Interviewer: The starting design is an 83-residue minibinder: SPNEELLASEPGRALERLFRGPYEEIMAARRAGRLTDEEAEHRLRVAFLLAIEAAEELYPENVEAFAALGDEDFRRLMRRASQ

Its target is a Sphingomonas winged helix-turn-helix transcriptional regulator: MILRDAALGIARFDDFRRSLGIAPNILTRRLAALVRDGLLQKRRYSERPPRDEYQLTAAGRDYIPVLQAIAAWGRTHHGEGKLSTLIDSETGRVVDPVVVDRATGRPLSEMALRYERAED

Predicted complex (target, then binder):
């Protein structure tokens, strides 16, 4: 849930800690792992004392739609009533995401599709 | 250990399922020579962190338990996925 919170504008350690309710040492290790592996990046916002914010990288940001699709599947088929609802903040409407083809905007479920294996 | 107990539970099995697809693709690319060992290792660690994020969407009550998983648990999932 760190990446989801970061996508909602949470950037500072104490804000992540309050949102997630996890122990500080655990949060420290997870944030460091996400930075090390290129899903977050640190940005210094204070020099005295030194303080950092955590921001999504392009790779981290591009995973958010994947998380949103998994959550949508979960609301229908898993943990009904316990999963968060995605809301359009401008309209207050419940958002139900669907995967579309970037080139056409067509839902993948409406397309005739096949897979090709990667060449050896 | 608490991490071993999580990984044996239904939330942990869901995490393993979310990791297995990326694992198989990355390892196939490595066997084919399209990735070096170092490149494959990096992508597998990214895949582990992303699978955790996804599992947390399905099991929000387990967020702290999933957040506690580390390098030892990554290696544990690697061994399970290789079977």
């Amino acid at each position: 849930m760190i990446l989801r919170d970061a996508a909602l504008g949470i950037a500072r350690f104490d804000d992540f800690r309050r949102s997630l309710g996890i122990a500080p040492n655990i949060l420290t290790r997870r944030l460091a792992a996400l930075v090390r592996d290129g899903l977050l990046q640190k940005r210094r916002y204070s020099e005295r004392p030194p303080r950092d914010e955590y921001q999504l990288t392009a790779a981290g940001r591009d995973y958010i739609p994947v998380l949103q699709a998994i959550a949508a599947w979960g609301r229908t088929h898993h943990g009904e009533g316990k999963l968060s609802t995605l809301i359009d903040s401008e309209t207050g409407r419940v958002v139900d995401p669907v995967v579309v083809d970037r080139a056409t905007g067509r839902p993948l479920s409406e397309m005739a599709l096949r897979y090709e294996r990667a060449e050896d | 250990s608490p991490n071993e107990e999580l990984l044996a539970s239904e939330p942990g099995r869901a995490l393993e399922r979310l990791f297995r697809g990326p694992y198989e693709e990355i390892m196939a690319a490595r066997r084919a020579g399209r990735l070096t060992d170092e490149e494959a290792e990096h992508r597998l660690r990214v895949a582990f962190l992303l699978a955790i994020e996804a599992a947390e969407e399905l099991y929000p009550e387990n967020v702290e338990a999933f957040a506690a998983l580390g390098d030892e648990d990554f290696r544990r999932l690697m061994r399970r996925a290789s079977q």

How does the binder sit?

Designer: Its helix 3 runs along a largely hydrophobic surface, from target D37 and L39 past Y63 and L67 to H78. Binder E53 hydrogen-bonds to the backbone of target M1, I2 and L3, while helix 4 meets target I22, I26 and R30. Every structure and outcome here is a prediction, with no lab measurement behind it.

Interviewer: The first trial edits the binder with Y59H, E64D and A67S. Y59 rests against target H78, E64 touches target I22 and I26 and bonds to A23's backbone, and A67's backbone bonds to target R30. What's the verdict?

Designer: Unfavourable, with far weaker predicted binding and no reliable placement. Shorter aspartate may not reach the target's backbone, but the edits can't be separated.

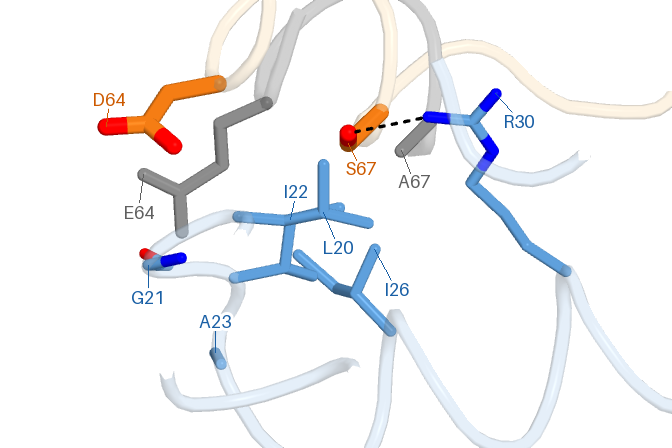
A67S and E64D near target I22, A23, I26 and R30, with old side chains gray, new ones orange and target residues blue. Only one of the repeated predictions is pictured each time, with dashes for its possible hydrogen bonds; some don't hold up in repeat predictions, and the text doesn't count them.

Interviewer: Take Y59H with E64H, changing those same contacts at target H78 and around I22. Better, worse or tie?

Designer: Worse, as modelled. H59 hydrogen-bonds to target H78, but binder L58 stops nestling against that residue. H64 keeps target I22 and loses I26 and the A23 bond, which may outweigh the gain.

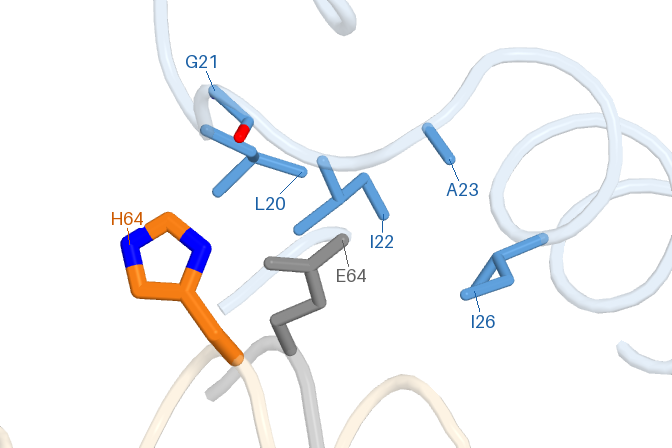
E64H beside target I22, A23 and I26.

Interviewer: V63, in helix 4, touches target M1. Is it true that V63R would leave binding unaffected?

Designer: No, predicted binding drops sharply. Arginine still touches M1, but binder E64 loses its backbone bond and L58 its snug fit against target H78. The larger side chain may unsettle its neighbours in this design.

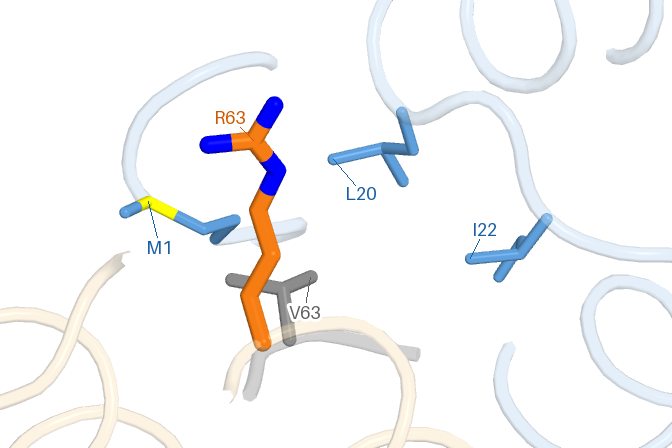
V63R near target M1, L20 and I22.

Interviewer: I52 grazes target R30, and A54 grazes target Y63, L67 and I70. Would I52R with A54M be an upgrade?

Designer: No, a large predicted downgrade, with no dependable pose. Arginine might repel target R30, or methionine might crowd a tight space.

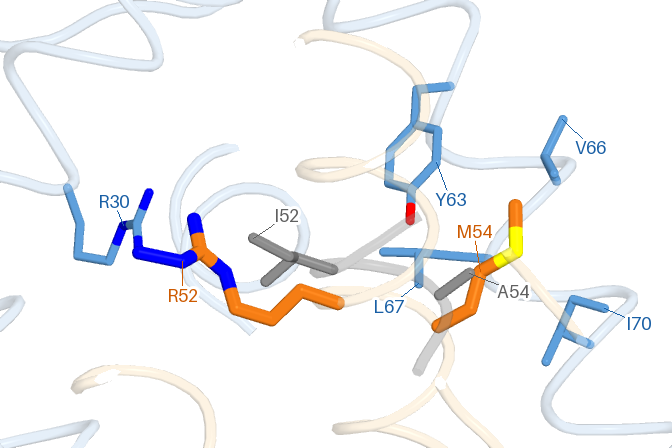
I52R and A54M near target R30, Y63, L67 and I70.

Interviewer: E61 has no steady target contact, while E64 holds the target's I22 to I26 stretch. Should I expect E61D with E64V to change binding?

Designer: Yes, much for the worse in the prediction, and the binder's position becomes uncertain. Valine can't make E64's hydrogen bond. Every replacement of E64 fares badly, though always alongside other edits.

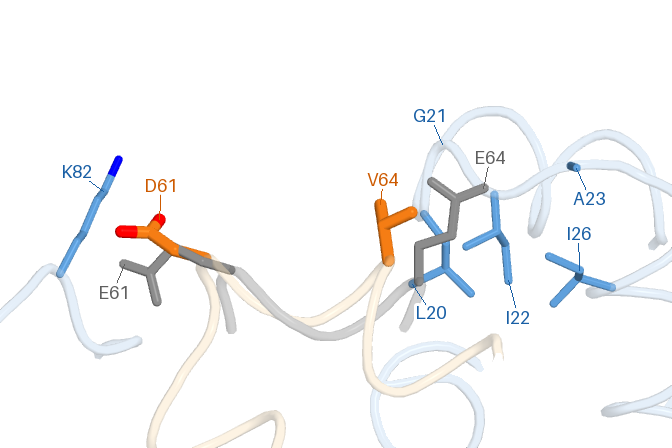
E61D and E64V with target I22, A23, I26 and K82.

Interviewer: L49 lies among target R30, A33, L34, D37 and L39. A51 brushes target Y63, and L69's backbone bonds to target R30. Tell me if L49M, A51V and L69I together compromise binding.

Designer: Yes, severely, by prediction. No convincing complex emerges. All remain hydrophobic, so shape may be the problem, though no single edit can be blamed.

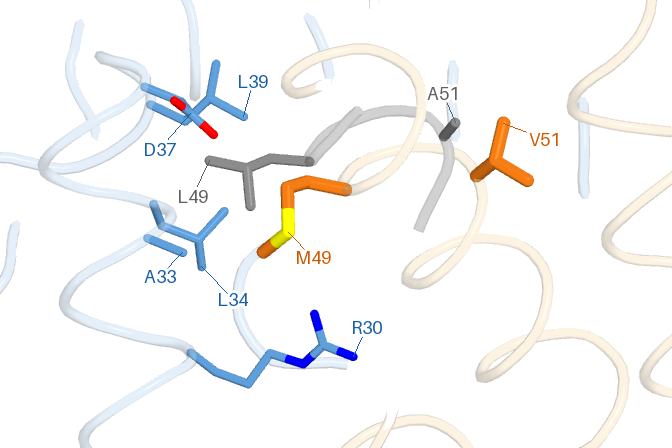
L49M and A51V near target R30, A33, L34 and L39.

Interviewer: L18, in helix 2, makes no lasting target contact. What's the verdict on L18R?

Designer: Favourable: predicted binding improves, making this the best design so far. R18 only skims target I70, and binder L49, A67 and L69 lose contacts with target R30. The contacts don't explain the gain.

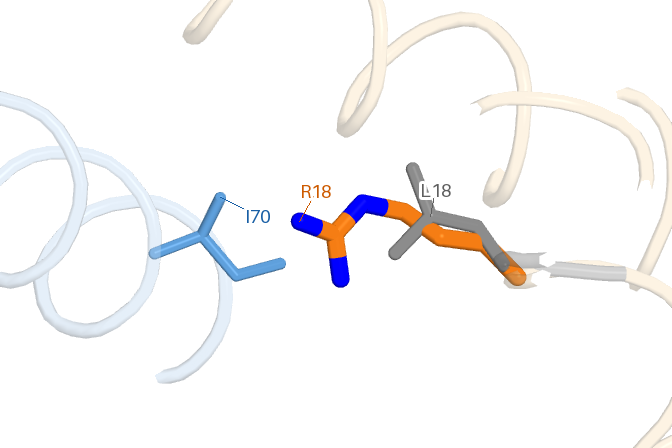
L18R with target I70.

Interviewer: With L18R kept, try V63R, again replacing the valine against target M1. Better, worse or tie?

Designer: Far worse, as computed, and now without a credible pose. Arginine's bulk or charge seems poorly accommodated in this setting too.

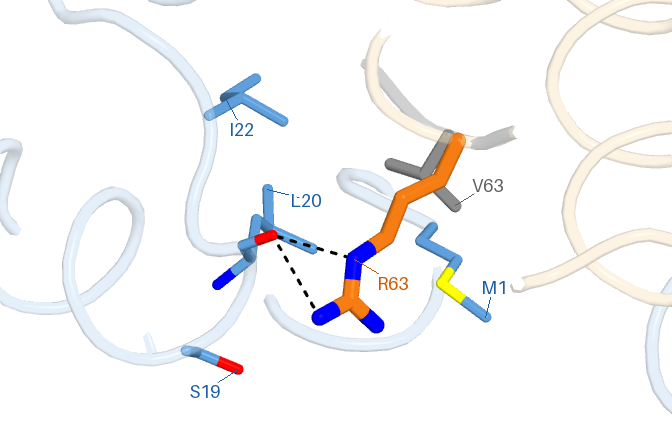
V63R near target M1, S19, L20 and I22.

Interviewer: E57 forms a salt bridge with target R4 and touches target L67 and A71, while V63 meets M1. Would E57M plus V63R leave binding unaffected?

Designer: No, predicted binding falls steeply. M57 touches target M1, R4 and A71 but loses the salt bridge and L67. R63 leaves M1 and just brushes target S19. Either side's losses could matter.

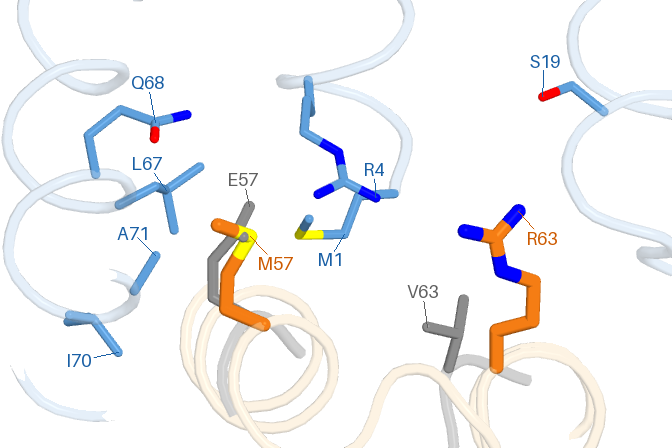
E57M and V63R near target M1, R4, S19, L67 and A71.

Interviewer: Suppose E57M alone replaces that partner of target R4. An upgrade?

Designer: No, a predicted downgrade. Methionine keeps the contacts with target R4, L67 and A71 but can't pair with a charge. In this design, the salt bridge appears worth keeping.

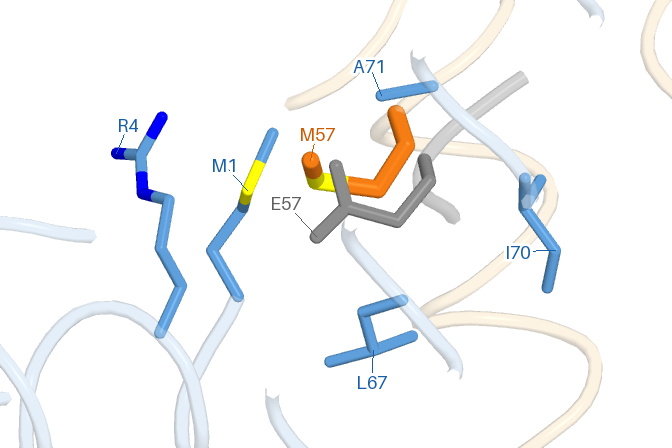
E57M beside target R4, L67 and A71.

Interviewer: Consider N3P, R45H and E56D. N3 has no steady target contact. R45 touches target D37 but sits near the like-charged R36. E56 bonds to target M1's backbone and pairs with target R30. Should I expect binding to change?

Designer: Yes, for the better, as modelled, and this becomes the best design so far. H45 hydrogen-bonds to target R36 and D37. D56 gives up the salt bridge but keeps the backbone bond and settles against target M1. P3 makes no steady contact. Relieving repulsion plausibly helps, though no edit is isolated.

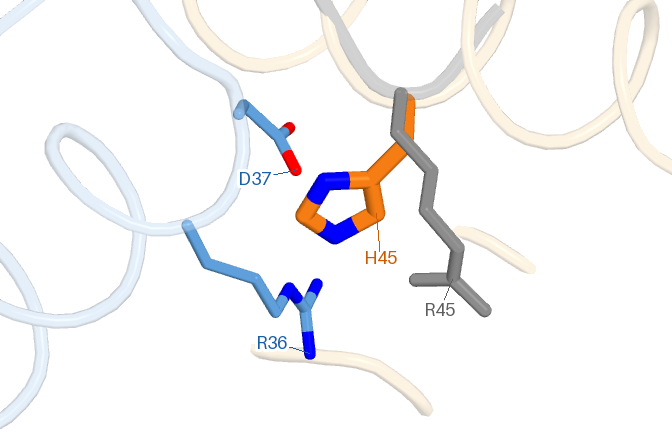
R45H beside target R36 and D37.

Interviewer: From that design, take E38D with E57M. E38 has no stable target contact, and E57 still pairs with target R4. Is binding compromised?

Designer: Yes, heavily, in the prediction. The binder shifts, and M57 keeps target L67 and A71 but loses R4. Binder L58 also leaves target I70. D38 gains no steady contact, so losing R4 is a suspect, though E38D could act indirectly.

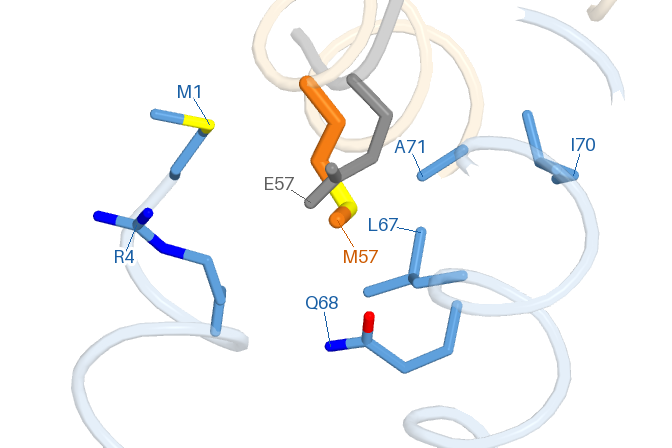
E57M near target R4, L67 and A71.

Interviewer: L58 lies against target I70, W73 and H78, and its backbone bonds to H78. What's the verdict on L58I?

Designer: Neutral. Predicted binding is about the same, and leucine stays. Isoleucine covers the same residues without the backbone bond, while contacts rearrange around target R36 and D37. A similar hydrophobic side chain seems sufficient.

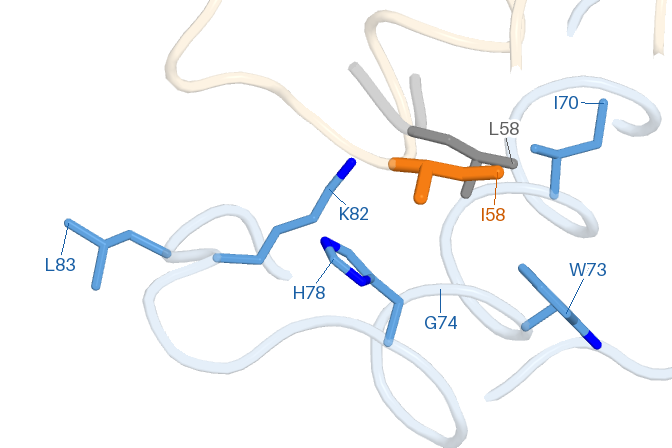
L58I beside target I70, W73 and H78.

Interviewer: Now put E57M and V63R into the best design so far, where E57 meets target R4, L67 and A71, and V63 touches target M1 and I22. Better, worse or tie?

Designer: Better, by prediction, so both carry forward. M57 keeps all those neighbours without the salt bridge. R63 holds target M1 despite sitting near the positive R4. Binder H42 takes over hydrogen bonding to target D37 from H45.

This pair fared far worse before N3P, R45H and E56D arrived, so context matters. Perhaps the shorter D56 leaves room around target M1, but the contacts don't settle it.

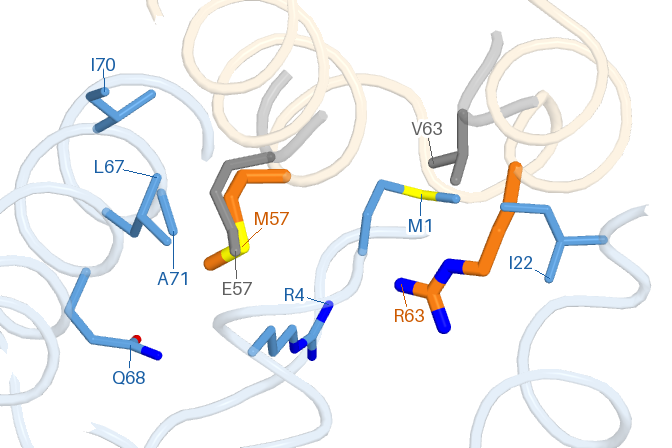
E57M and V63R near target M1, R4, I22, L67 and A71.

Interviewer: M57 now sits against target R4, L67 and A71. Is it true that M57I would leave binding unaffected?

Designer: Yes, essentially, as computed, and methionine stays. Isoleucine meets the same residues, and binder R63 is no longer close to target R4. Either hydrophobic shape appears to serve here.

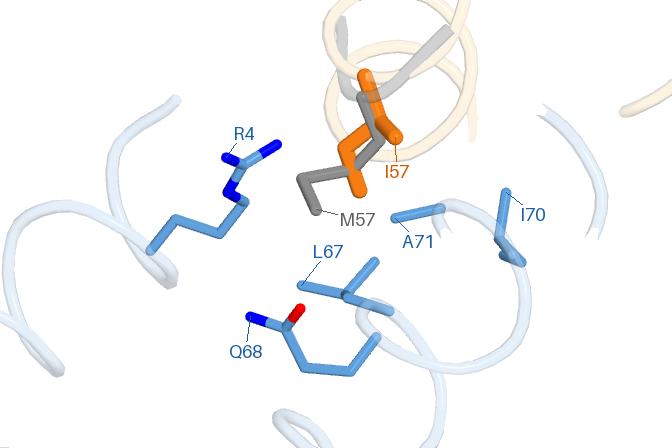
M57I beside target R4, L67 and A71.

Interviewer: R34 forms a salt bridge with target D120, L49 touches target R30 and L34, and L50 meets target Y63. Would R34G, L49Y and L50P be an upgrade?

Designer: No, a major predicted downgrade, with no trustworthy placement. Proline could disrupt helix 3, tyrosine could crowd the interface, and glycine can't form the salt bridge. Any might contribute.

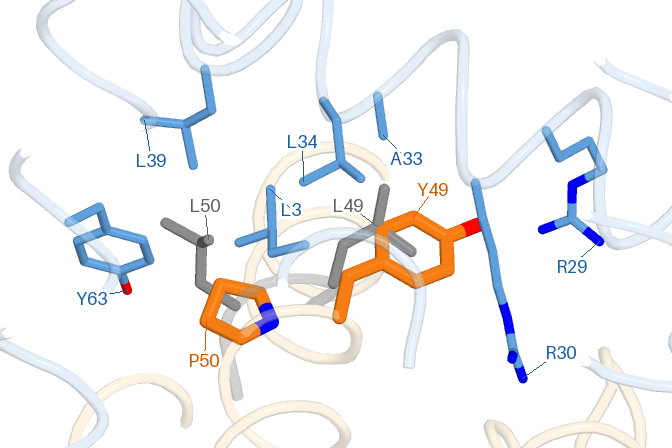
L49Y and L50P near target R30, L34 and Y63.

Interviewer: Should I expect L50F alone, at that contact with target Y63, to change binding?

Designer: Yes, for the worse, as modelled. Phenylalanine keeps Y63 and also reaches target L3 and L39. Its rigid ring may fit less comfortably, despite touching more.

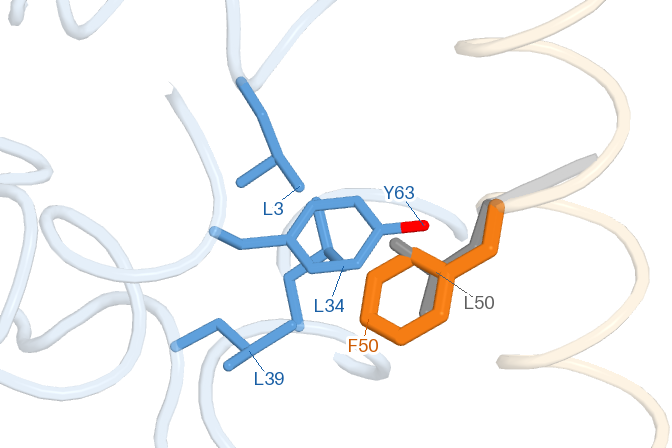
L50F among target L3, L39 and Y63.

Interviewer: Which design comes out best overall?

Designer: The one carrying N3P, L18R, R45H, E56D, E57M and V63R: SPPEELLASEPGRALERRFRGPYEEIMAARRAGRLTDEEAEHRLHVAFLLAIEAADMLYPENREAFAALGDEDFRRLMRRASQ

Its predicted binding is far better than the start's, with a confidently modelled interface.

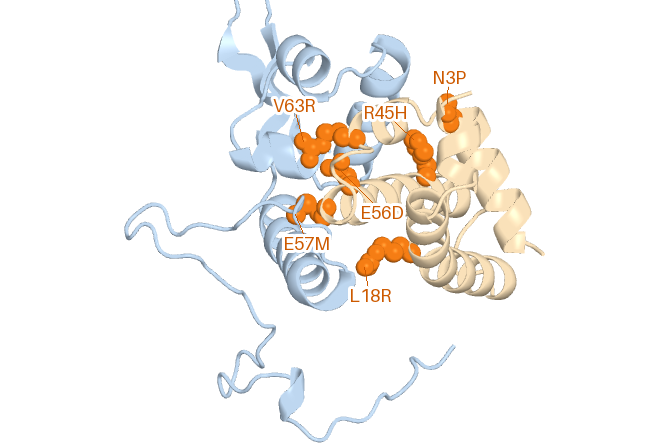
The final complex, with the target pale blue, the binder pale orange and changed side chains as orange spheres.

Interviewer: What does this target want from a binder?

Designer: The predictions favor an intact helix 3 with moderately sized hydrophobic side chains: L49 against target R30 and L34, L50 against target Y63, and leucine or isoleucine at 58 against target I70, W73 and H78. Binder E53 and D56 supply acidic groups that bond to the backbone at the target's N-terminus. Histidines at 42 and 45 suit the area around target R36 and D37, and binder R34 and D71 pair with target D120 and R29. Arginine is favored at 18, for unclear reasons.

Positions 57 and 63 depend on context. Methionine or isoleucine at 57 with arginine at 63 does well only in designs that also carry N3P, R45H and E56D. Elsewhere, glutamate and valine fare better.

The predictions discourage phenylalanine at 50. Less certainly, since these came in combinations, they discourage proline there, changing L49 or E64, and enlarging 52 and 54. Extra contacts alone don't ensure better predicted binding.